# Nanobody changes against a Schistosoma haematobium phosphatase

The target is a protein-tyrosine-phosphatase from Schistosoma haematobium.

Target sequence: MDEIIPGLWLGPMPFAENISVLKRNGIMSILTLDILPLDCNVFKGFNMKFLYLRDEPSQDLLEILEDALSFIDESIKNNSNILVHCAMGVSRSASVVIAYLMRRNHLSYEEAYNIVSTKRSIL

Starting nanobody, numbered sequentially rather than by an antibody scheme: QVQLVESGGGLVQAGGSLRLSCAASGITFSDYLMAWYRQDPGKQRALVARILFDFFIDYDDSVKGRFTISRDNAKNTVHLQMNSLKPEDTAVYYCNAKSLFKSVQYWGQGTQVTVSS

The two are predicted to dock like this:
């Protein structure tokens, strides 16, 4: 997992053995963009948000993005480092982080893409 | 003034191919979720394909493997490559742009695709 900007992390789905690494990096919030949430008993004490996101055109993608951006914004406002992840590669979670940078910092798509891709490969 | 202009529709035999294009003007193109919808007579428009940025793509199950959506942010265009066309693909196809950051969307005028058996 990689810190894209201070406090905002992008990475793969975490497992129980990753909890110590998450805590060492001050990560207390997790945004999951997946078909299944993380086990709340395993990740006890984290502020978790689950957004069901599948490769399905029937989903309201823009509503999902709005919810994701609000959760990231709240976590940063509360001085909580946040991990954003999805099950498959990085495209879903990277799209959320790119959209956040564009809205928050008024960056162009190219500027936001370059920030993310410098820290983590996007395919 | 925002405009979406579709082109590339027409009549084709089953098994053939068409390439739809949509040229956008009056928007910051990369801020928009771009999509193709289809409309059958007497029905609501249904999503065929959508693309966010250059890499976040979703397809309706009926077109997966046959249709490819792509966009060129430098030229402000979105395309739908339609291969292995079937009579069931006959419809009016619309270009759609939805803002990532505002509650606003735009539609093209539509282009007819007709697939003969």
């Amino acid at each position: 997992m990689d810190e894209i900007i201070p406090g905002l992390w992008l990475g793969p789905m975490p497992f129980a053995e990753n909890i110590s690494v998450l805590k060492r990096n001050g990560i207390m919030s997790i945004l999951t963009l997946d078909i299944l949430p993380l086990d709340c008993n395993v990740f006890k004490g984290f502020n978790m948000k689950f957004l069901y996101l599948r490769d399905e055109p029937s989903q309201d993608l823009l509503e999902i993005l709005e919810d994701a951006l609000s959760f990231i914004d709240e976590s940063i406002k509360n001085n909580s480092n946040i991990l954003v992840h999805c099950a498959m590669g990085v495209s879903r979670s990277a799209s959320v982080v790119i959209a956040y940078l564009m809205r928050r910092n008024h960056l162009s798509y190219e500027e936001a893409y370059n920030i993310v891709s410098t820290k983590r490969s996007i395919l | 003034q925002v405009q979406l202009v579709e082109s590339g529709g027409g009549l084709v035999q089953a098994g053939g191919s068409l390439r739809l294009s949509c040229a956008a003007s009056g928007i910051t193109f990369s801020d928009y979720l771009m999509a193709w919808y289809r409309q059958d007579p007497g029905k609501q428009r249904a999503l065929v394909a959508r693309i966010l940025f250059d890499f976040f793509i979703d397809y309706d199950d009926s077109v997966k493997g046959r249709f490819t959506i792509s966009r060129d942010n430098a030229k402000n265009t979105v395309h739908l490559q339609m291969n292995s066309l079937k009579p069931e693909d006959t419809a009016v196809y619309y270009c759609n742009a939805k803002s990532l950051f505002k509650s606003v969307q735009y539609w093209g005028q539509g282009t007819q695709v007709t697939v003969s058996s």

All structures and outcomes here are computed predictions, with no experimental check.

## Near the target's L61 and L62

The first candidate carries L33V and L52Q, which are predicted to make the binder far worse at holding the target. In the starting design, L33 in CDR1 rests against target L61 and L62, while L52 in CDR2 grazes target L61, L65 and S95. The candidate has no reliable pose. A shorter side chain and a polar one may both suit this greasy patch poorly.

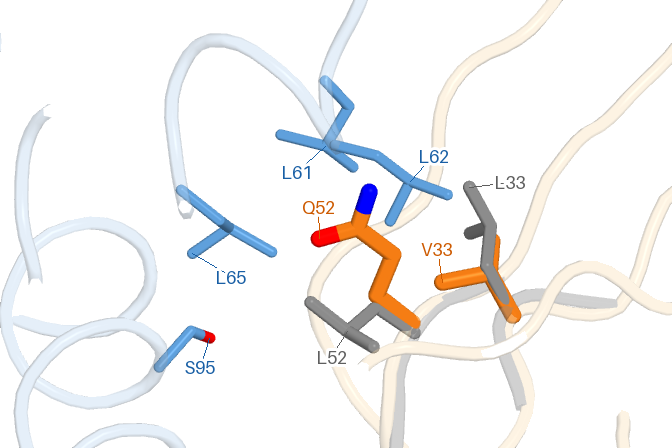
L33V and L52Q, overlaid on the earlier pose near target L61, L62, L65 and S95, with old side chains gray, new ones orange and target residues blue. Throughout, dashed lines are the polar contacts of just the one model drawn; a bond that most other predictions lack is treated as absent in the text.

The starting design next receives D31E and L100I, and predicted binding improves. Binder position 31 only brushes target M102 with either acid. In CDR3, I100 settles against target L62, which L100 merely skims. That closer hydrophobic fit may help, though neither change is tested alone. This candidate becomes the current lead.

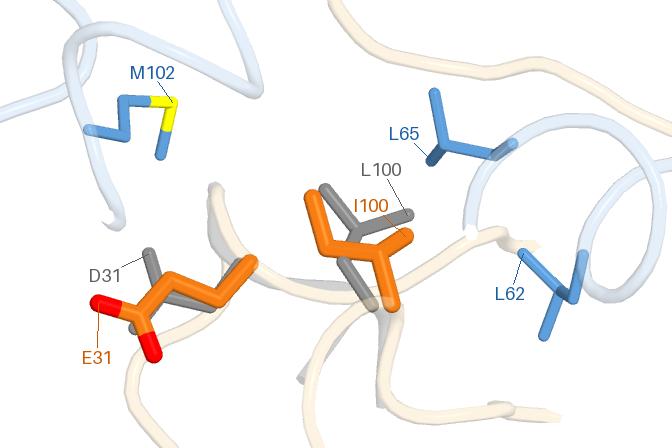
D31E and L100I beside target L62, L65 and M102.

## CDR2 and the target's helices

With F53G and D54A installed, the candidate is expected to be a far inferior binder. The lead's F53 lies across target S95, I98, A99, M102 and Y109, whereas its D54 hardly reaches Y109. No dependable pose emerges, plausibly because glycine leaves that broad surface uncovered.

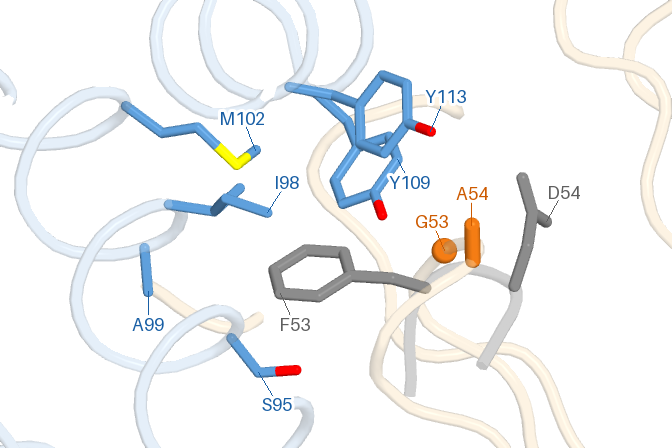
F53G and D54A with target S95, I98, A99, M102, Y109 and Y113.

According to the prediction, F56M and S99R weaken the binder's hold. Binder M56 keeps the ring's contacts with target L61 and R92 but misses target L53, while position 99 stays marginal to target L62. Flexible methionine may fill the site less well, although the arginine could also contribute.

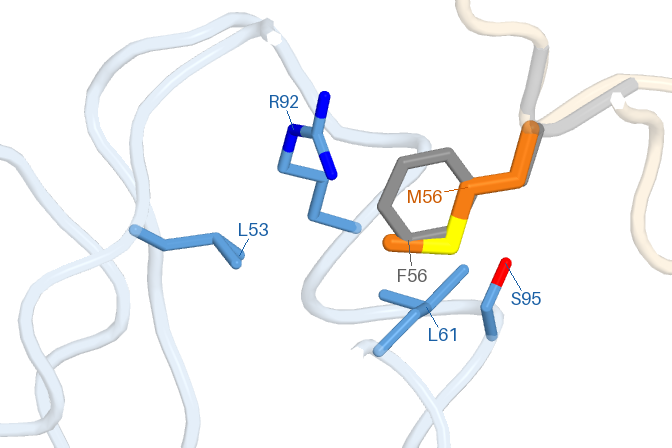
F56M among target L53, L61, R92 and S95.

The binder is changed by F53G and Q105E, and a large impairment is predicted. Again no pose is trustworthy. Binder Q105 in CDR3 has no lasting contact with the target, so removal of the F53 ring is the likelier cause.

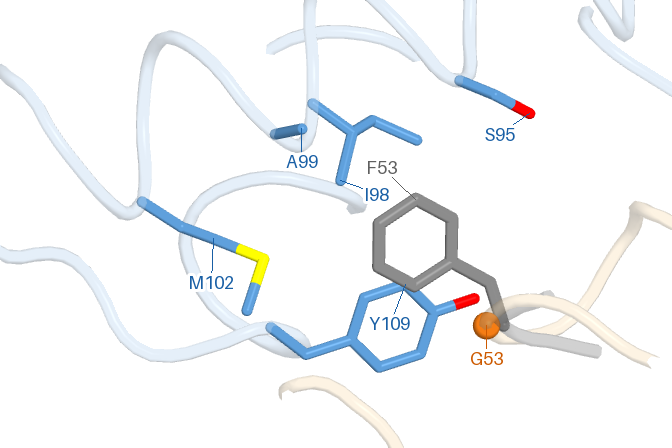
F53G, overlaid on the earlier pose, with target S95, I98, A99, M102 and Y109.

With E31D and F56P, the candidate is modelled as a much poorer binder, with no settled pose. E31D merely restores the starting residue near target M102, so suspicion falls on proline. It removes the ring that meets target L53, L61 and R92, and it constrains the CDR2 backbone.

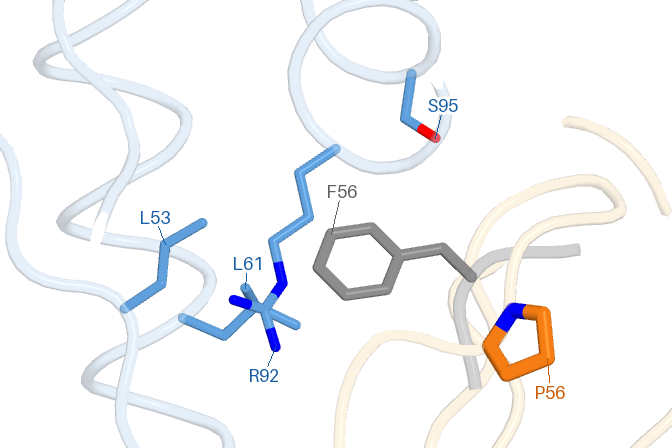
F56P near target L53, L61, R92 and S95.

The prediction has D54E and S99A making the binder better at holding the target. Binder E54 forms a hydrogen bond to target Y109, which the shorter aspartate only approaches, while A99 remains peripheral to target L62. Elsewhere, binder L52 closes onto target L61 and binder I100 eases off L62. Glutamate's extra reach is a plausible explanation, though it is not isolated. This candidate is now the current lead.

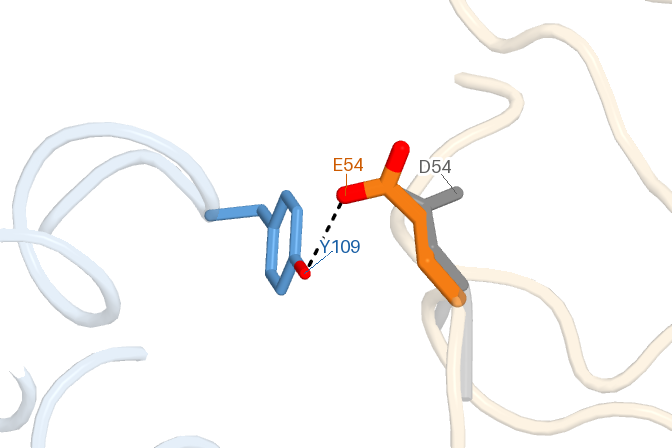
D54E beside target Y109.

F53W and F56R come next, and a steep drop in predicted binding follows. Binder W53 touches the same target residues as phenylalanine. Binder R56 abandons the site formed by target L53, L61, R92 and S95, instead hydrogen bonding with target S91 and the backbone around P57. The pose shifts, and binder S30, L33 and framework L47 lose contacts. The new polar bonds apparently cannot make up for the lost packing.

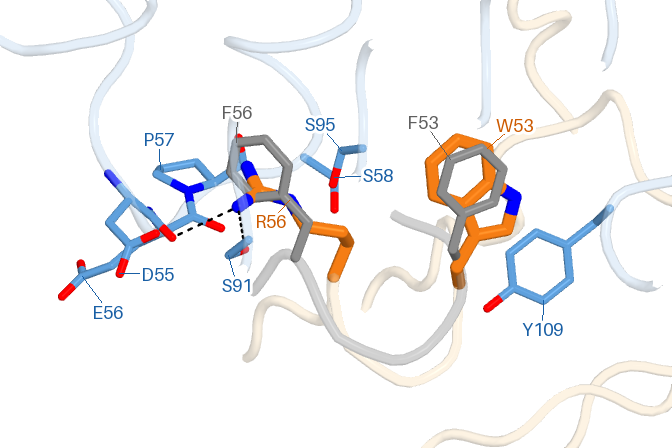
F53W and F56R with target D55, E56, P57, S58, S91, S95 and Y109.

## Polar and nonpolar side chains along CDR2

Carrying R50Y and F53L, the candidate is predicted to be a far inferior binder. In the lead, R50 hydrogen bonds to the backbone of target E56 and Q59. Tyrosine keeps its packing against target P57 and L61 but not those bonds. Binder L53 retains target S95 and Y109 while losing I98, A99 and M102. The salt bridge from binder D58 to target R92 also disappears, so both polar and hydrophobic losses could matter.

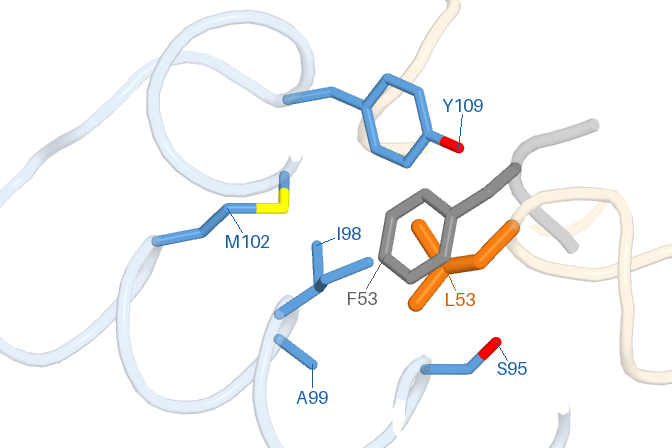
F53L with target S95, I98, A99, M102 and Y109.

According to the prediction, E54G and A99D loosen the binder's hold. Glycine gives up the side-chain hydrogen bond to target Y109, and binder D99 sets a charge near hydrophobic target L62. Either could be costly. Gains elsewhere, including a bond from the binder's F53 backbone to Y109 and renewed I100 packing on L62, evidently do not compensate.

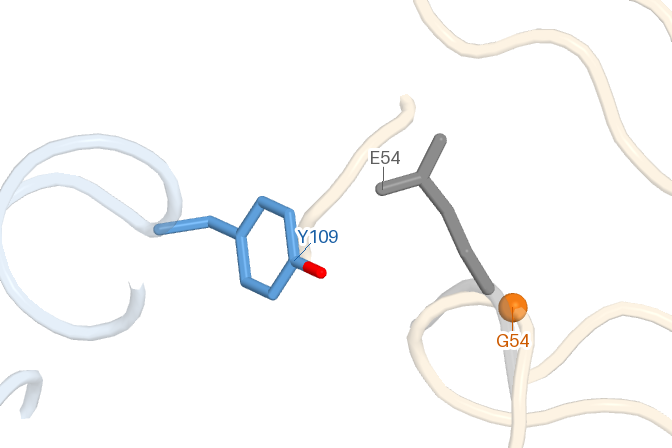
E54G beside target Y109.

The lead is changed by R50L and E54V, and computed binding declines. Binder L50 touches target S58 instead of bonding to the loop backbone, and V54 cannot hydrogen bond to target Y109 through its side chain. Binder D58 again loses its salt bridge to target R92, suggesting that R50 helps organize this polar region.

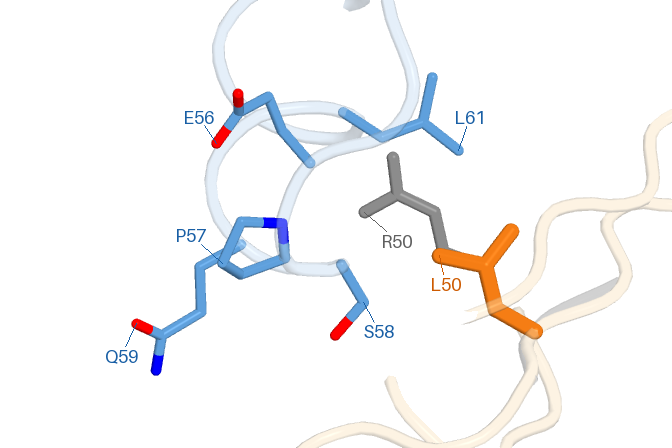
R50L beside target E56, P57, S58, Q59 and L61.

With L52A and F56R in place, the expected result is a much weaker binder. Both of the replaced side chains lean on target L61 in the lead, and the candidate finds no convincing pose. Trimming one and charging the other probably undermines that hydrophobic cluster.

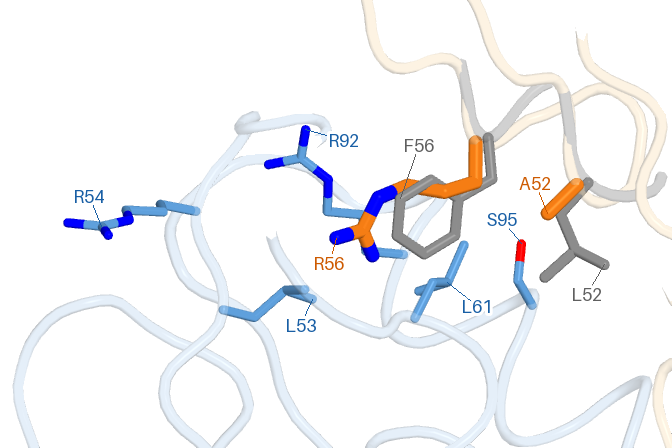
L52A and F56R, overlaid on the earlier pose, with target L53, R54, L61, R92 and S95.

The model predicts that F53G and E54G leave the binder far worse at holding the target. The pair removes the ring spanning the target's helices and the acid bonded to target Y109, and no pose can be trusted. An earlier candidate keeps a pose with E54G, which points again toward F53G, although adjacent glycines may also loosen the loop.

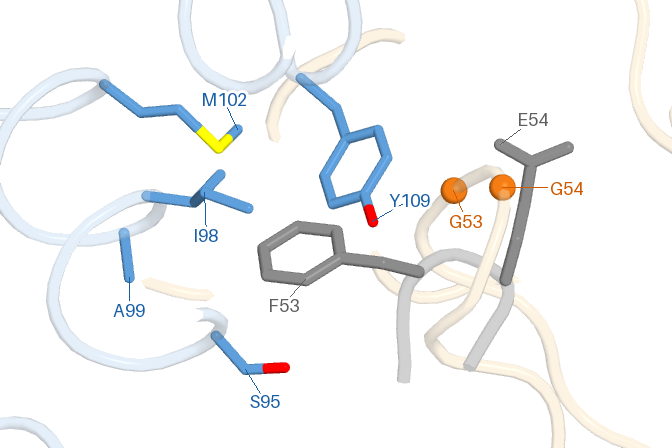
F53G and E54G with target S95, I98, A99, M102 and Y109.

## CDR1 and its partner loops

L33N and F101N enter together, and the predicted effect is a severe impairment. The lead's L33 covers target L61 and L62, and its F101 in CDR3 lies against target A99, M102 and R103. Small polar amides are probably poor substitutes on these surfaces, and the pose becomes unreliable.

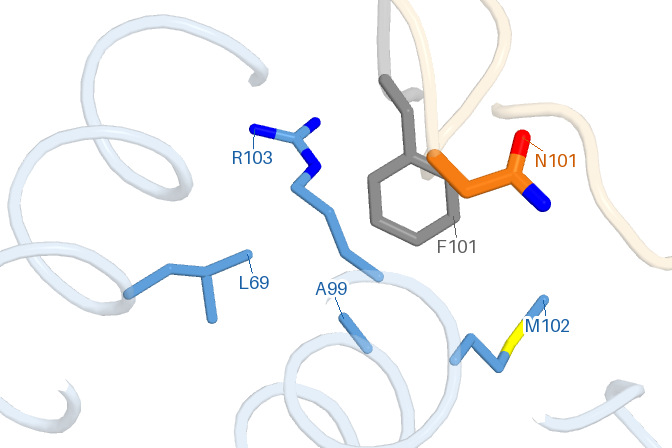
F101N near target L69, A99, M102 and R103.

With S30A and F55A installed, the candidate is modelled as a roughly equivalent binder. Binder A30 still meets target Y109. Binder A55 keeps target S91 but loses S95, I98 and Y113, and the E54 hydrogen bond to Y109 goes too. Binder E31 gains contact with target M102, and binder D58 with target E56, but the contacts do not clearly explain this tolerance. The current lead stays.

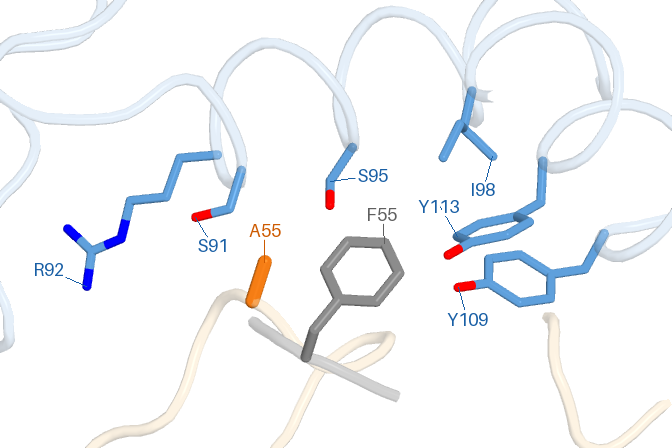
F55A with target S91, R92, S95, I98, Y109 and Y113.

According to the prediction, L33Q and F53I greatly weaken the binder's hold, leaving no credible pose. Glutamine puts a polar group where leucine meets target L61 and L62. Isoleucine is hydrophobic but may lack the flat reach of phenylalanine from target S95 to Y109. Their effects cannot be separated.

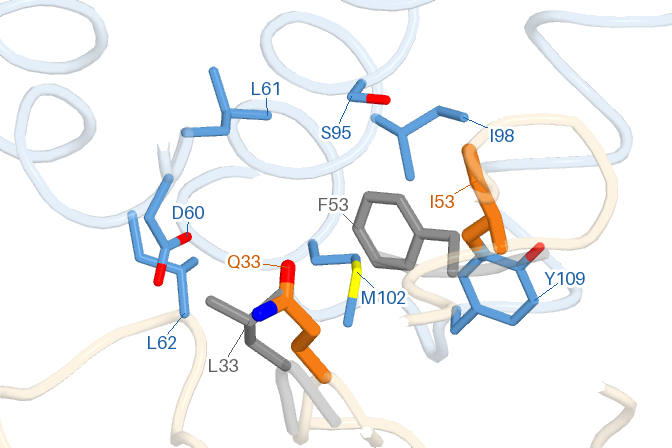
L33Q and F53I with target D60, L61, L62, S95, I98, M102 and Y109.

## What the target wants

The best design carries D31E, D54E, S99A and L100I. It is predicted to bind far better than the start, with moderate confidence in the modelled interface.

Its sequence: QVQLVESGGGLVQAGGSLRLSCAASGITFSEYLMAWYRQDPGKQRALVARILFEFFIDYDDSVKGRFTISRDNAKNTVHLQMNSLKPEDTAVYYCNAKAIFKSVQYWGQGTQVTVSS

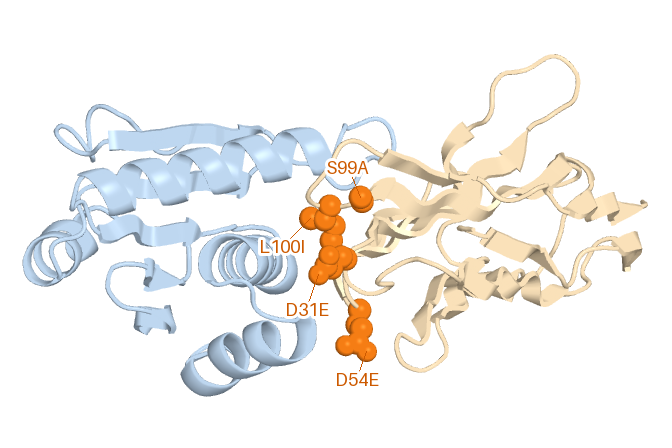
The whole final complex, with the target pale blue, the binder pale orange and side chains that differ from the start as orange spheres.

The predictions favor a hydrophobic core built around CDR2, although every change is paired, so single-position preferences remain inferences. They favor binder F53 across the target surface from S95 to Y109, and binder F56 between target L53, L61 and R92. Binder leucines at 33 and 52 cover target L61, and binder F101 covers target M102 and R103. The binder's F55 ring appears more dispensable, at least alongside S30A.

Around this core, the predictions favor binder R50 bonding to the backbone of target E56 and Q59, and acidic binder D58 paired with target R92. Framework K64 also pairs with target D55 in the best design. Glutamate at binder position 54 can reach target Y109, though one candidate loses that bond at no net cost.

The predictions argue against shrinking the core side chains or making them polar, against proline or arginine at binder position 56, and against replacing binder R50. More tentatively, they favor keeping binder position 99 small and uncharged.